# Mutating a nanobody against a Synechococcales acetyltransferase

The target is an acetyltransferase from Synechococcales, or possibly one domain of it.

Target sequence: MTQSDPAPSRQELESTHKELSDYRDRLAADVLAMGRKLKLPRPMVEQNIAQHDELNRLDGVLRQLEAQIRTMAD

Starting nanobody: ELQLVESGGGLVQAGGSLTVSCAASGRTSSIQHVGWSRQAPGKERELVAVISRGGNIYYADTVKGRFTISRDNAKNTLYLQMNSLKPEDTAMYYCAALLQDDPRNVYWGQGTQVTVSG

Here is the predicted structure of the unmutated complex.
């Protein structure tokens, strides 16, 4: 491996975090709207968000990015 | 890709019992919620009962104590046992499912008619 693949900069990580956060928010809105189409009771609507596999994966990735950004100089 | 087919509707006298079934095929492993809605002529479709992937069950107040939702995961089949039927239960009964990986769509069956006389 040459050194042509450097670690991402803080700015690159912040841009990625923003894009993933925006995507996460749109997906959450869709999941919430799904429950309303069937008039599900509020606890089941909340379950859709809390137990959604892709939302949980995205939340994990976002937390990891946030931690990485916090540890970076500048 | 998810298909839902209802069966078991018919004519029944008030006070009687009837079970309707919903056979699911296709992407059944993605189902987050599956349940029953009904629509009487001239009325809005209303949620009757839902069972979640995790086993949580909801019943509308109008059917609690009289209707029982259940499923047979080996057969991918959902059931609604309806007891103590009233003329007000007359409606087209639809199977409906929400898939976790397709959050913009509700999947509906064609419906099965339940008519309660007397």
């Amino acid at each position: 491996m040459t050194q042509s693949d450097p670690a991402p900069s803080r700015q690159e990580l912040e841009s990625t975090h923003k894009e993933l956060s925006d995507y996460r928010d749109r997906l959450a809105a869709d999941v919430l709207a799904m429950g309303r189409k069937l008039k599900l009771p509020r606890p089941m609507v909340e379950q859709n968000i809390a137990q959604h596999d892709e939302l949980n994966r995205l939340d994990g990735v976002l937390r990891q990015l946030e931690a990485q950004i916090r540890t970076m100089a500048d | 890709e998810l298909q839902l087919v209802e069966s078991g509707g018919g004519l029944v006298q008030a006070g009687g019992s009837l079970t309707v079934s919903c056979a699911a095929s296709g992407r059944t492993s993605s189902i987050q919620h599956v349940g029953w809605s009904r629509q009487a002529p001239g009325k809005e479709r209303e949620l009757v009962a839902v069972i979640s992937r995790g086993g949580n069950i909801y019943y509308a107040d109008t059917v609690k104590g009289r209707f029982t939702i259940s499923r047979d995961n080996a057969k991918n089949t959902l059931y609604l046992q309806m007891n103590s039927l009233k003329p007000e239960d007359t409606a087209m009964y639809y199977c409906a499912a929400l898939l976790q990986d397709d959050p913009r769509n509700v999947y509906w069956g064609q419906g099965t008619q339940v008519t309660v006389s007397g």

The site is mostly helical. It includes hydrophobic target residues (Leu27, Met34, Leu38, Met44), polar and charged ones (Asp30, Lys37, Gln47, Asn48, Gln51, Asp53, Glu54), and the loop residues Lys39, Leu40, Pro41 and His52.

All structures and binding effects here are computed predictions rather than measurements. Numbering is sequential along each chain and follows no antibody scheme. Residues belong to the binder unless marked as the target's. The starting nanobody is the first running best, and mutations carry forward only when a trial improves on the running best.

## Trial 1: arginine 104 to glycine

Arg104, in CDR3, forms a salt bridge with target Asp30 and a backbone hydrogen bond to target Lys37. Swapping in glycine is predicted to leave a far weaker binder. No reliable pose emerges. In this background, losing the charge pair or loosening the loop may be responsible.

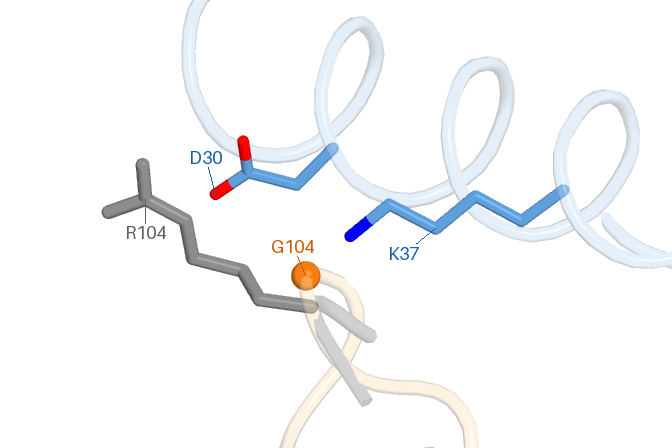
Arginine 104 (gray) to glycine (orange), with target Asp30 and Lys37 (blue). Here and below, any dashes link polar atoms that lie close in one sampled model; the discussion ignores those that don't recur across predictions.

## Trial 2: aspartate 102 to isoleucine, valine 106 to isoleucine

In CDR3, Asp102 grazes target Met34, and Val106 rests against target Lys37 and Leu38. The prediction is that the two isoleucines greatly weaken binding. The binder cannot be placed with confidence, and neither mutation can be blamed alone.

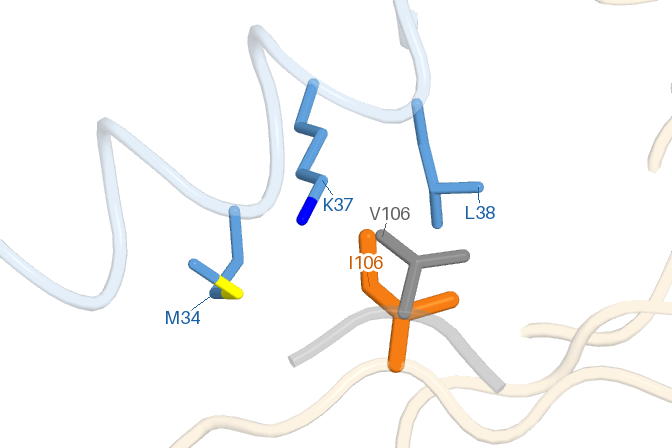
Valine 106 to isoleucine, with target Met34, Lys37 and Leu38.

## Trial 3: asparagine 56 to serine, arginine 104 to glycine

Asn56, in CDR2, brushes target Met44 and Gln47, while Arg104 pairs with target Asp30. As modelled, this set falls far short of the running best. The pose is uncertain, and serine apparently does not compensate for the missing arginine.

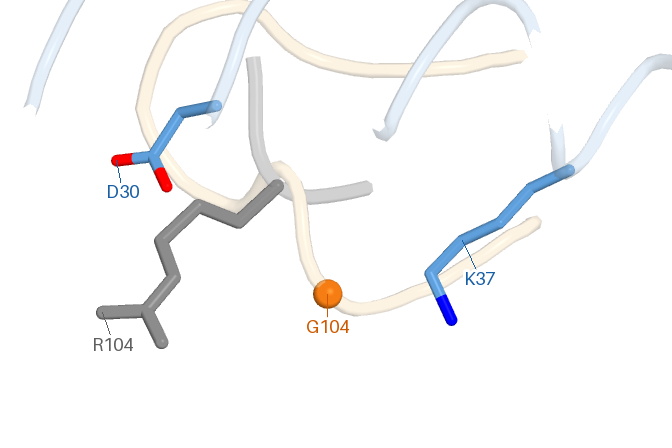
Arginine 104 to glycine, with target Asp30 and Lys37.

## Trial 4: arginine 104 to glycine, valine 106 to isoleucine

Between them, Arg104 and Val106 contact target Asp30, Lys37 and Leu38. With both mutated, predicted affinity falls. There is no dependable pose to interpret, and the starting nanobody remains the running best.

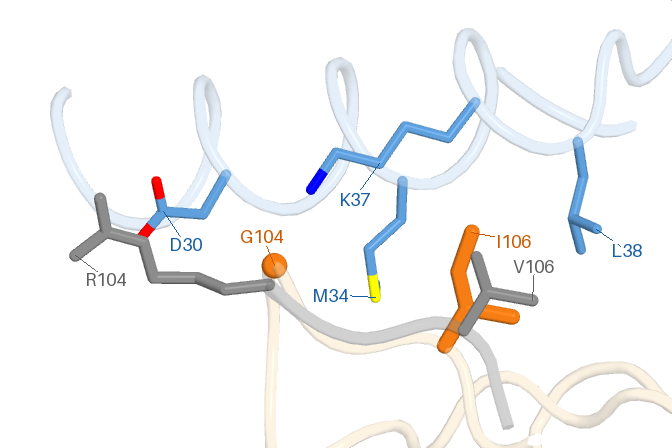
Arginine 104 to glycine and valine 106 to isoleucine, with target Asp30, Met34, Lys37 and Leu38.

## Trial 5: histidine 33 to asparagine, arginine 104 to glycine

His33, in CDR1, lies against target Leu40 and Met44 and hydrogen-bonds to target Asn48. Arg104 pairs with target Asp30. With both mutations, the modelled binder holds the target more firmly and becomes the running best.

Asn33 keeps the bond to target Asn48, which Gln32 now also engages. Gly104 keeps the backbone bond to target Lys37, while Tyr58 leaves target Met44. Only Asn33 separates this design from trial 1, so it makes the difference alongside Gly104, perhaps because a smaller side chain lets CDR1 settle closer.

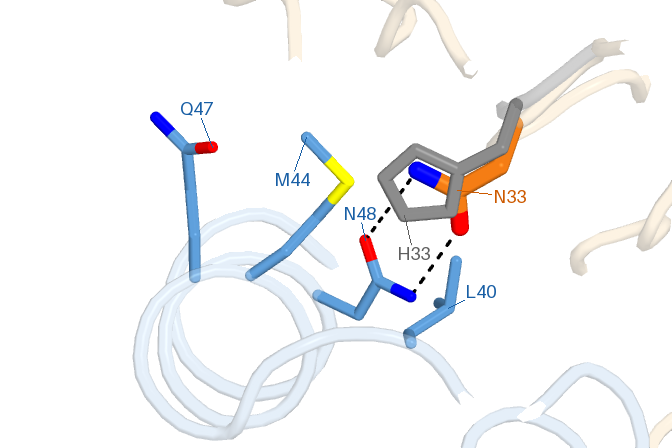
Histidine 33 to asparagine, with target Leu40, Met44, Gln47 and Asn48.

## Trial 6: asparagine 33 to histidine, proline 103 to lysine

Asn33 bonds to target Asn48, and Pro103 in CDR3 sits against target Leu27 and Asp30. With these mutations, the binder is expected to bind much less tightly. No clear pose forms. The earlier pairing of His33 with Gly104 returns and may be the cause, though losing proline's rigidity could contribute.

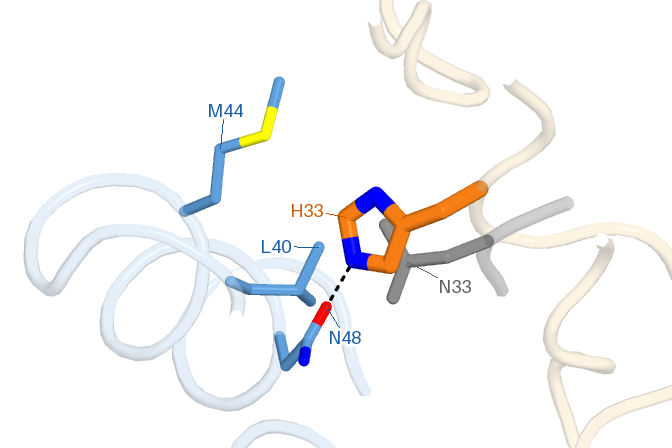
Asparagine 33 to histidine, with target Leu40, Met44 and Asn48.

## Trial 7: tyrosine 58 to histidine, aspartate 102 to isoleucine

Tyr58, in CDR2, leans on target Pro41, and Asp102 scarcely reaches target Met34. Swapping in histidine and isoleucine gives a stronger predicted binder, the new running best.

His58 retains the contact with target Pro41, and Ile102 meets target Leu27 and Glu54. Ser52 now touches target Met44, and the Gly104 backbone bonds to target Asp30. Gln32 loses its hydrogen bond, and Leu47 and Leu98 lose some packing. Replacing a carboxylate with a hydrophobic group plausibly suits this partly acidic, partly oily patch. However, neither mutation is isolated, and Ile102 was also in the unfavorable pair of trial 2.

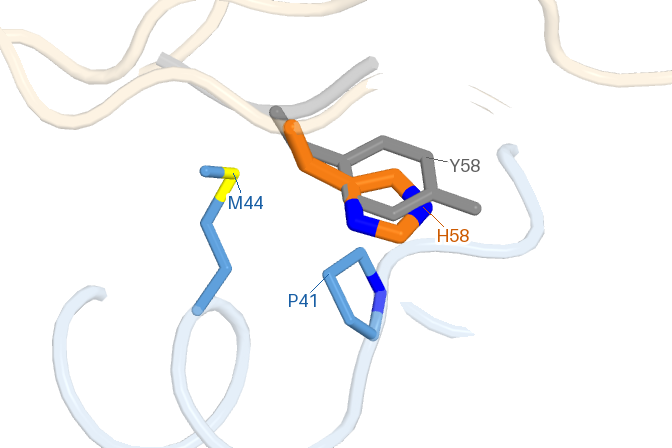
Tyrosine 58 to histidine, with target Pro41 and Met44.

## Trial 8: glycine 104 to glutamate

Gly104 bonds through its backbone to target Asp30. The expectation is that glutamate weakens binding. The backbone bond moves to target Lys37 and, despite gains elsewhere, Ile102 loses target Leu27 and Glu54. Glu104 puts a negative charge beside target Asp30, so repulsion probably displaces the loop.

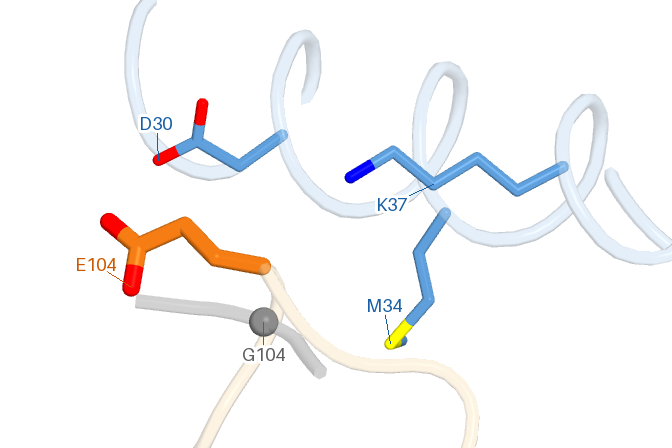
Glycine 104 to glutamate, with target Asp30, Met34 and Lys37.

## Trial 9: aspartate 101 to lysine, asparagine 105 to phenylalanine

In CDR3, Asp101 skims target Asp30 and Asn105 skims target Met34. This pair is predicted to underperform the running best by a wide margin. Lys101 makes no lasting contact, and Phe105 remains peripheral, so the contacts do not explain the loss.

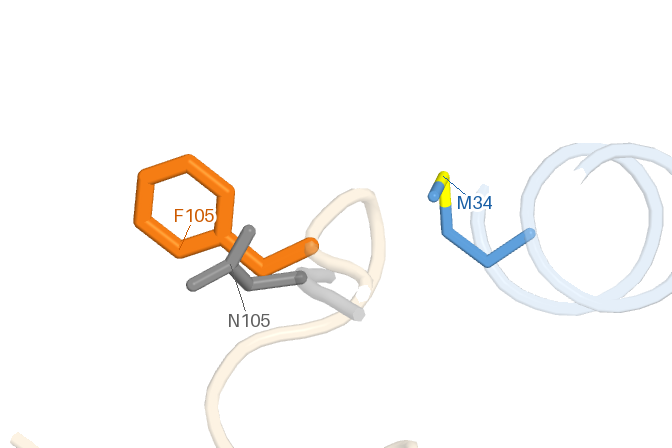
Asparagine 105 to phenylalanine, with target Met34.

## Trial 10: asparagine 33 to serine, glutamine 100 to tyrosine

Asn33 bonds to target Asn48. Gln100, in CDR3, hydrogen-bonds to the backbone of target Gln51 and Asp53 and lies against target His52 and Asp53. With serine and tyrosine, computed affinity falls sharply. No trustworthy pose results. Both amides are gone, so lost hydrogen bonding at either position is a plausible cause.

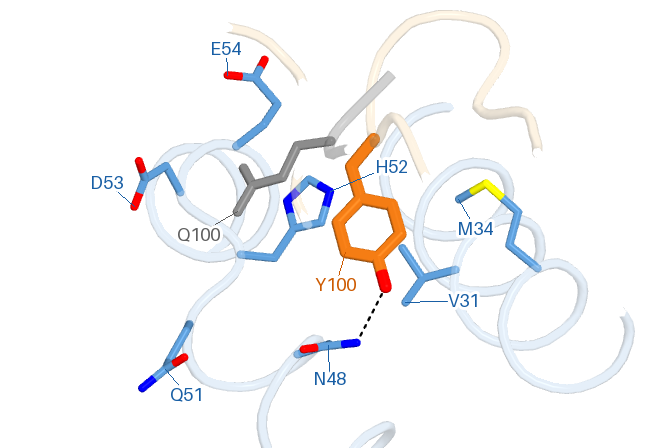
Glutamine 100 to tyrosine, with target residues including Gln51, His52, Asp53 and Glu54.

## Trial 11: asparagine 56 to serine

Asn56 now hydrogen-bonds to target Gln47. With serine, the binder is expected to bind about as tightly. Ser56 also bonds to target Gln47, suggesting that either small polar residue serves. The running best keeps Asn56.

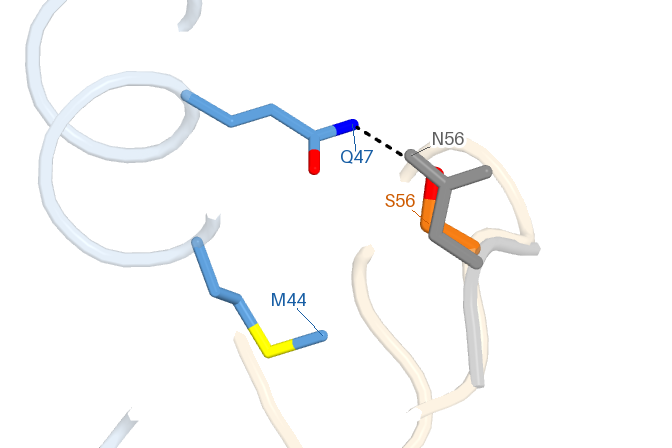
Asparagine 56 to serine, with target Met44 and Gln47.

## Trial 12: glycine 104 to asparagine, valine 106 to methionine

Gly104 bonds to target Asp30, and Val106 touches target Lys37. Swapping in the larger residues leaves a weaker predicted binder. Asn104 meets target Met34, and Met106 spans target Lys37 and Leu38. However, the bond to target Asp30 disappears, Ile102 leaves target Leu27, and Ser52 leaves target Met44. Added bulk at either position may unseat the loop.

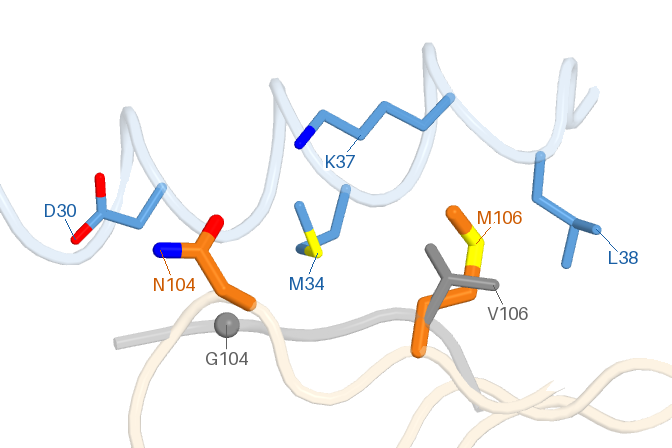
Glycine 104 to asparagine and valine 106 to methionine, with target Asp30, Met34, Lys37 and Leu38.

## Trial 13: asparagine 33 to tyrosine, isoleucine 102 to aspartate

Asn33 bonds to target Asn48, while Ile102 rests on target Leu27 and Glu54. With these mutations, the modelled binder holds the target far less firmly. Tyr33 keeps the bond and adds packing against target Met34, Leu38 and Leu40, but the pose shifts. Asp102 finds no stable partner, and Arg45 and Asn56 lose their hydrogen bonds. The ring may act as a wedge, the acidic patch may repel aspartate, or both.

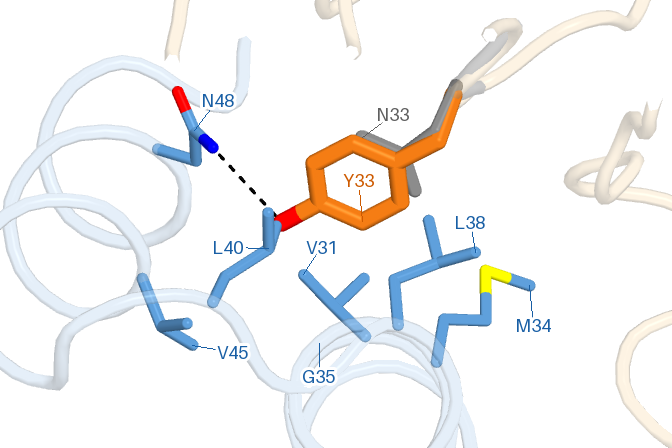
Asparagine 33 to tyrosine, with the old binder overlaid on the new pose and target residues including Met34, Leu38, Leu40 and Asn48.

## Trial 14: asparagine 105 to methionine

Asn105 makes only glancing contact with target Met34. The prediction is that methionine strengthens binding, and this design becomes the running best. Met105 is similarly peripheral. Elsewhere, Leu47 gains contact with target Lys39, and Arg53 loses a salt bridge to target Asp53. These changes do not clearly explain the gain.

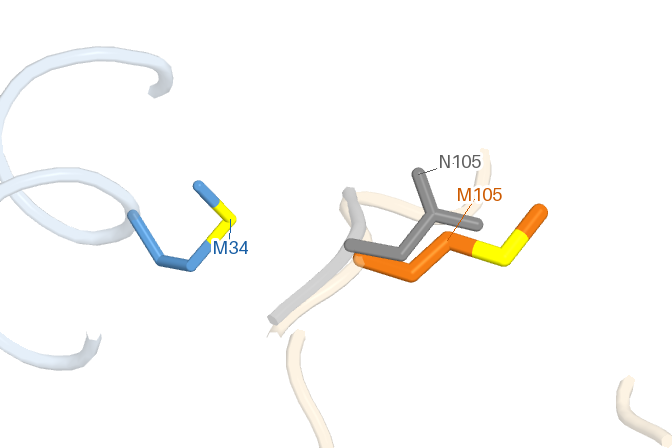
Asparagine 105 to methionine, with target Met34.

## Trial 15: asparagine 33 to aspartate, aspartate 101 to leucine

Asn33 bonds to target Asn48, and Asp101 grazes target Asp30. As computed, this set trails the running best badly. Asp33 keeps the bond, Leu101 has no consistent contact, Arg53 regains its salt bridge, and Val106 reaches target Met34. The contacts leave the loss unexplained, though charge at position 33 or an altered CDR3 shape could matter.

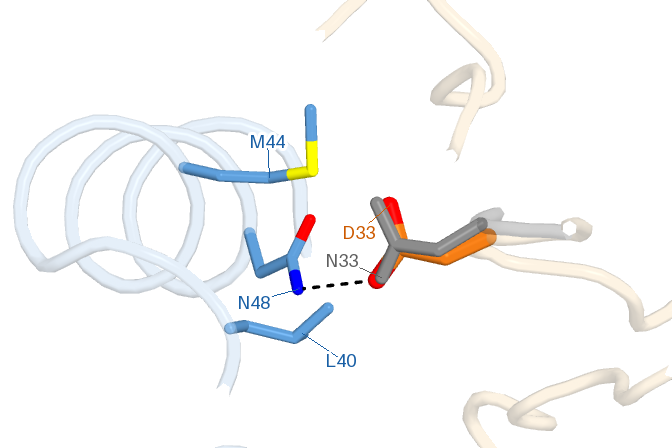
Asparagine 33 to aspartate, with target Leu40, Met44 and Asn48.

## Trial 16: serine 52 to arginine, glutamine 100 to valine

Ser52, in CDR2, lightly touches target Met44 and Gln47. Gln100 bonds to the target backbone on either side of target His52. With arginine and valine, the binder is expected to bind far less tightly. The pose is unresolved. Valine cannot form side-chain hydrogen bonds and arginine may crowd the interface, but their effects cannot be separated.

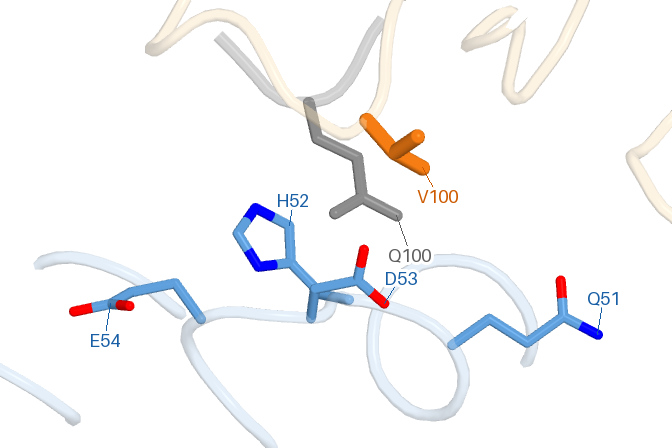
Glutamine 100 to valine, with the variant overlaid on the earlier pose and target Gln51, His52, Asp53 and Glu54.

## The final design

The overall best comes from trial 14 and carries Asn33, His58, Ile102, Gly104 and Met105. It is predicted to bind far better than the start, with moderate confidence in its interface.

Final sequence: ELQLVESGGGLVQAGGSLTVSCAASGRTSSIQNVGWSRQAPGKERELVAVISRGGNIHYADTVKGRFTISRDNAKNTLYLQMNSLKPEDTAMYYCAALLQDIPGMVYWGQGTQVTVSG

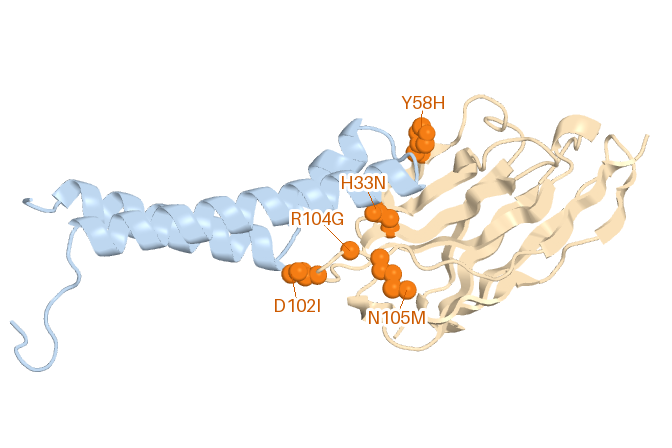
The final complex, with the target pale blue, the binder pale orange and the mutated side chains as orange spheres.

## What this target wants from a binder

The predictions favor neutral amides at positions 33 and 100, with Asn33 facing target Asn48 and Gln100 bonding to the backbone of target Gln51 and Asp53. At position 56, either asparagine or serine suits target Gln47. Val50, Leu98 and Trp108 cover the target's hydrophobic patch of Met34, Leu38, Leu40 and Met44, and Glu44 pairs with target Lys39, although these binder positions are untested.

In CDR3, the predictions favor glycine at 104 when Asn33 accompanies it, methionine at 105 and compact valine at 106. They also favor hydrophobic Ile102 near target Leu27, together with the His58 ring on target Pro41.

The clearest thing to avoid is negative charge at 104, beside target Asp30. Replacing Asn33, Gln100, Asp101 or Pro103, or enlarging Ser52 or Val106, is also disfavored, though that evidence comes from paired mutations. Extra packing from larger side chains does not appear to pay when it costs existing hydrogen bonds.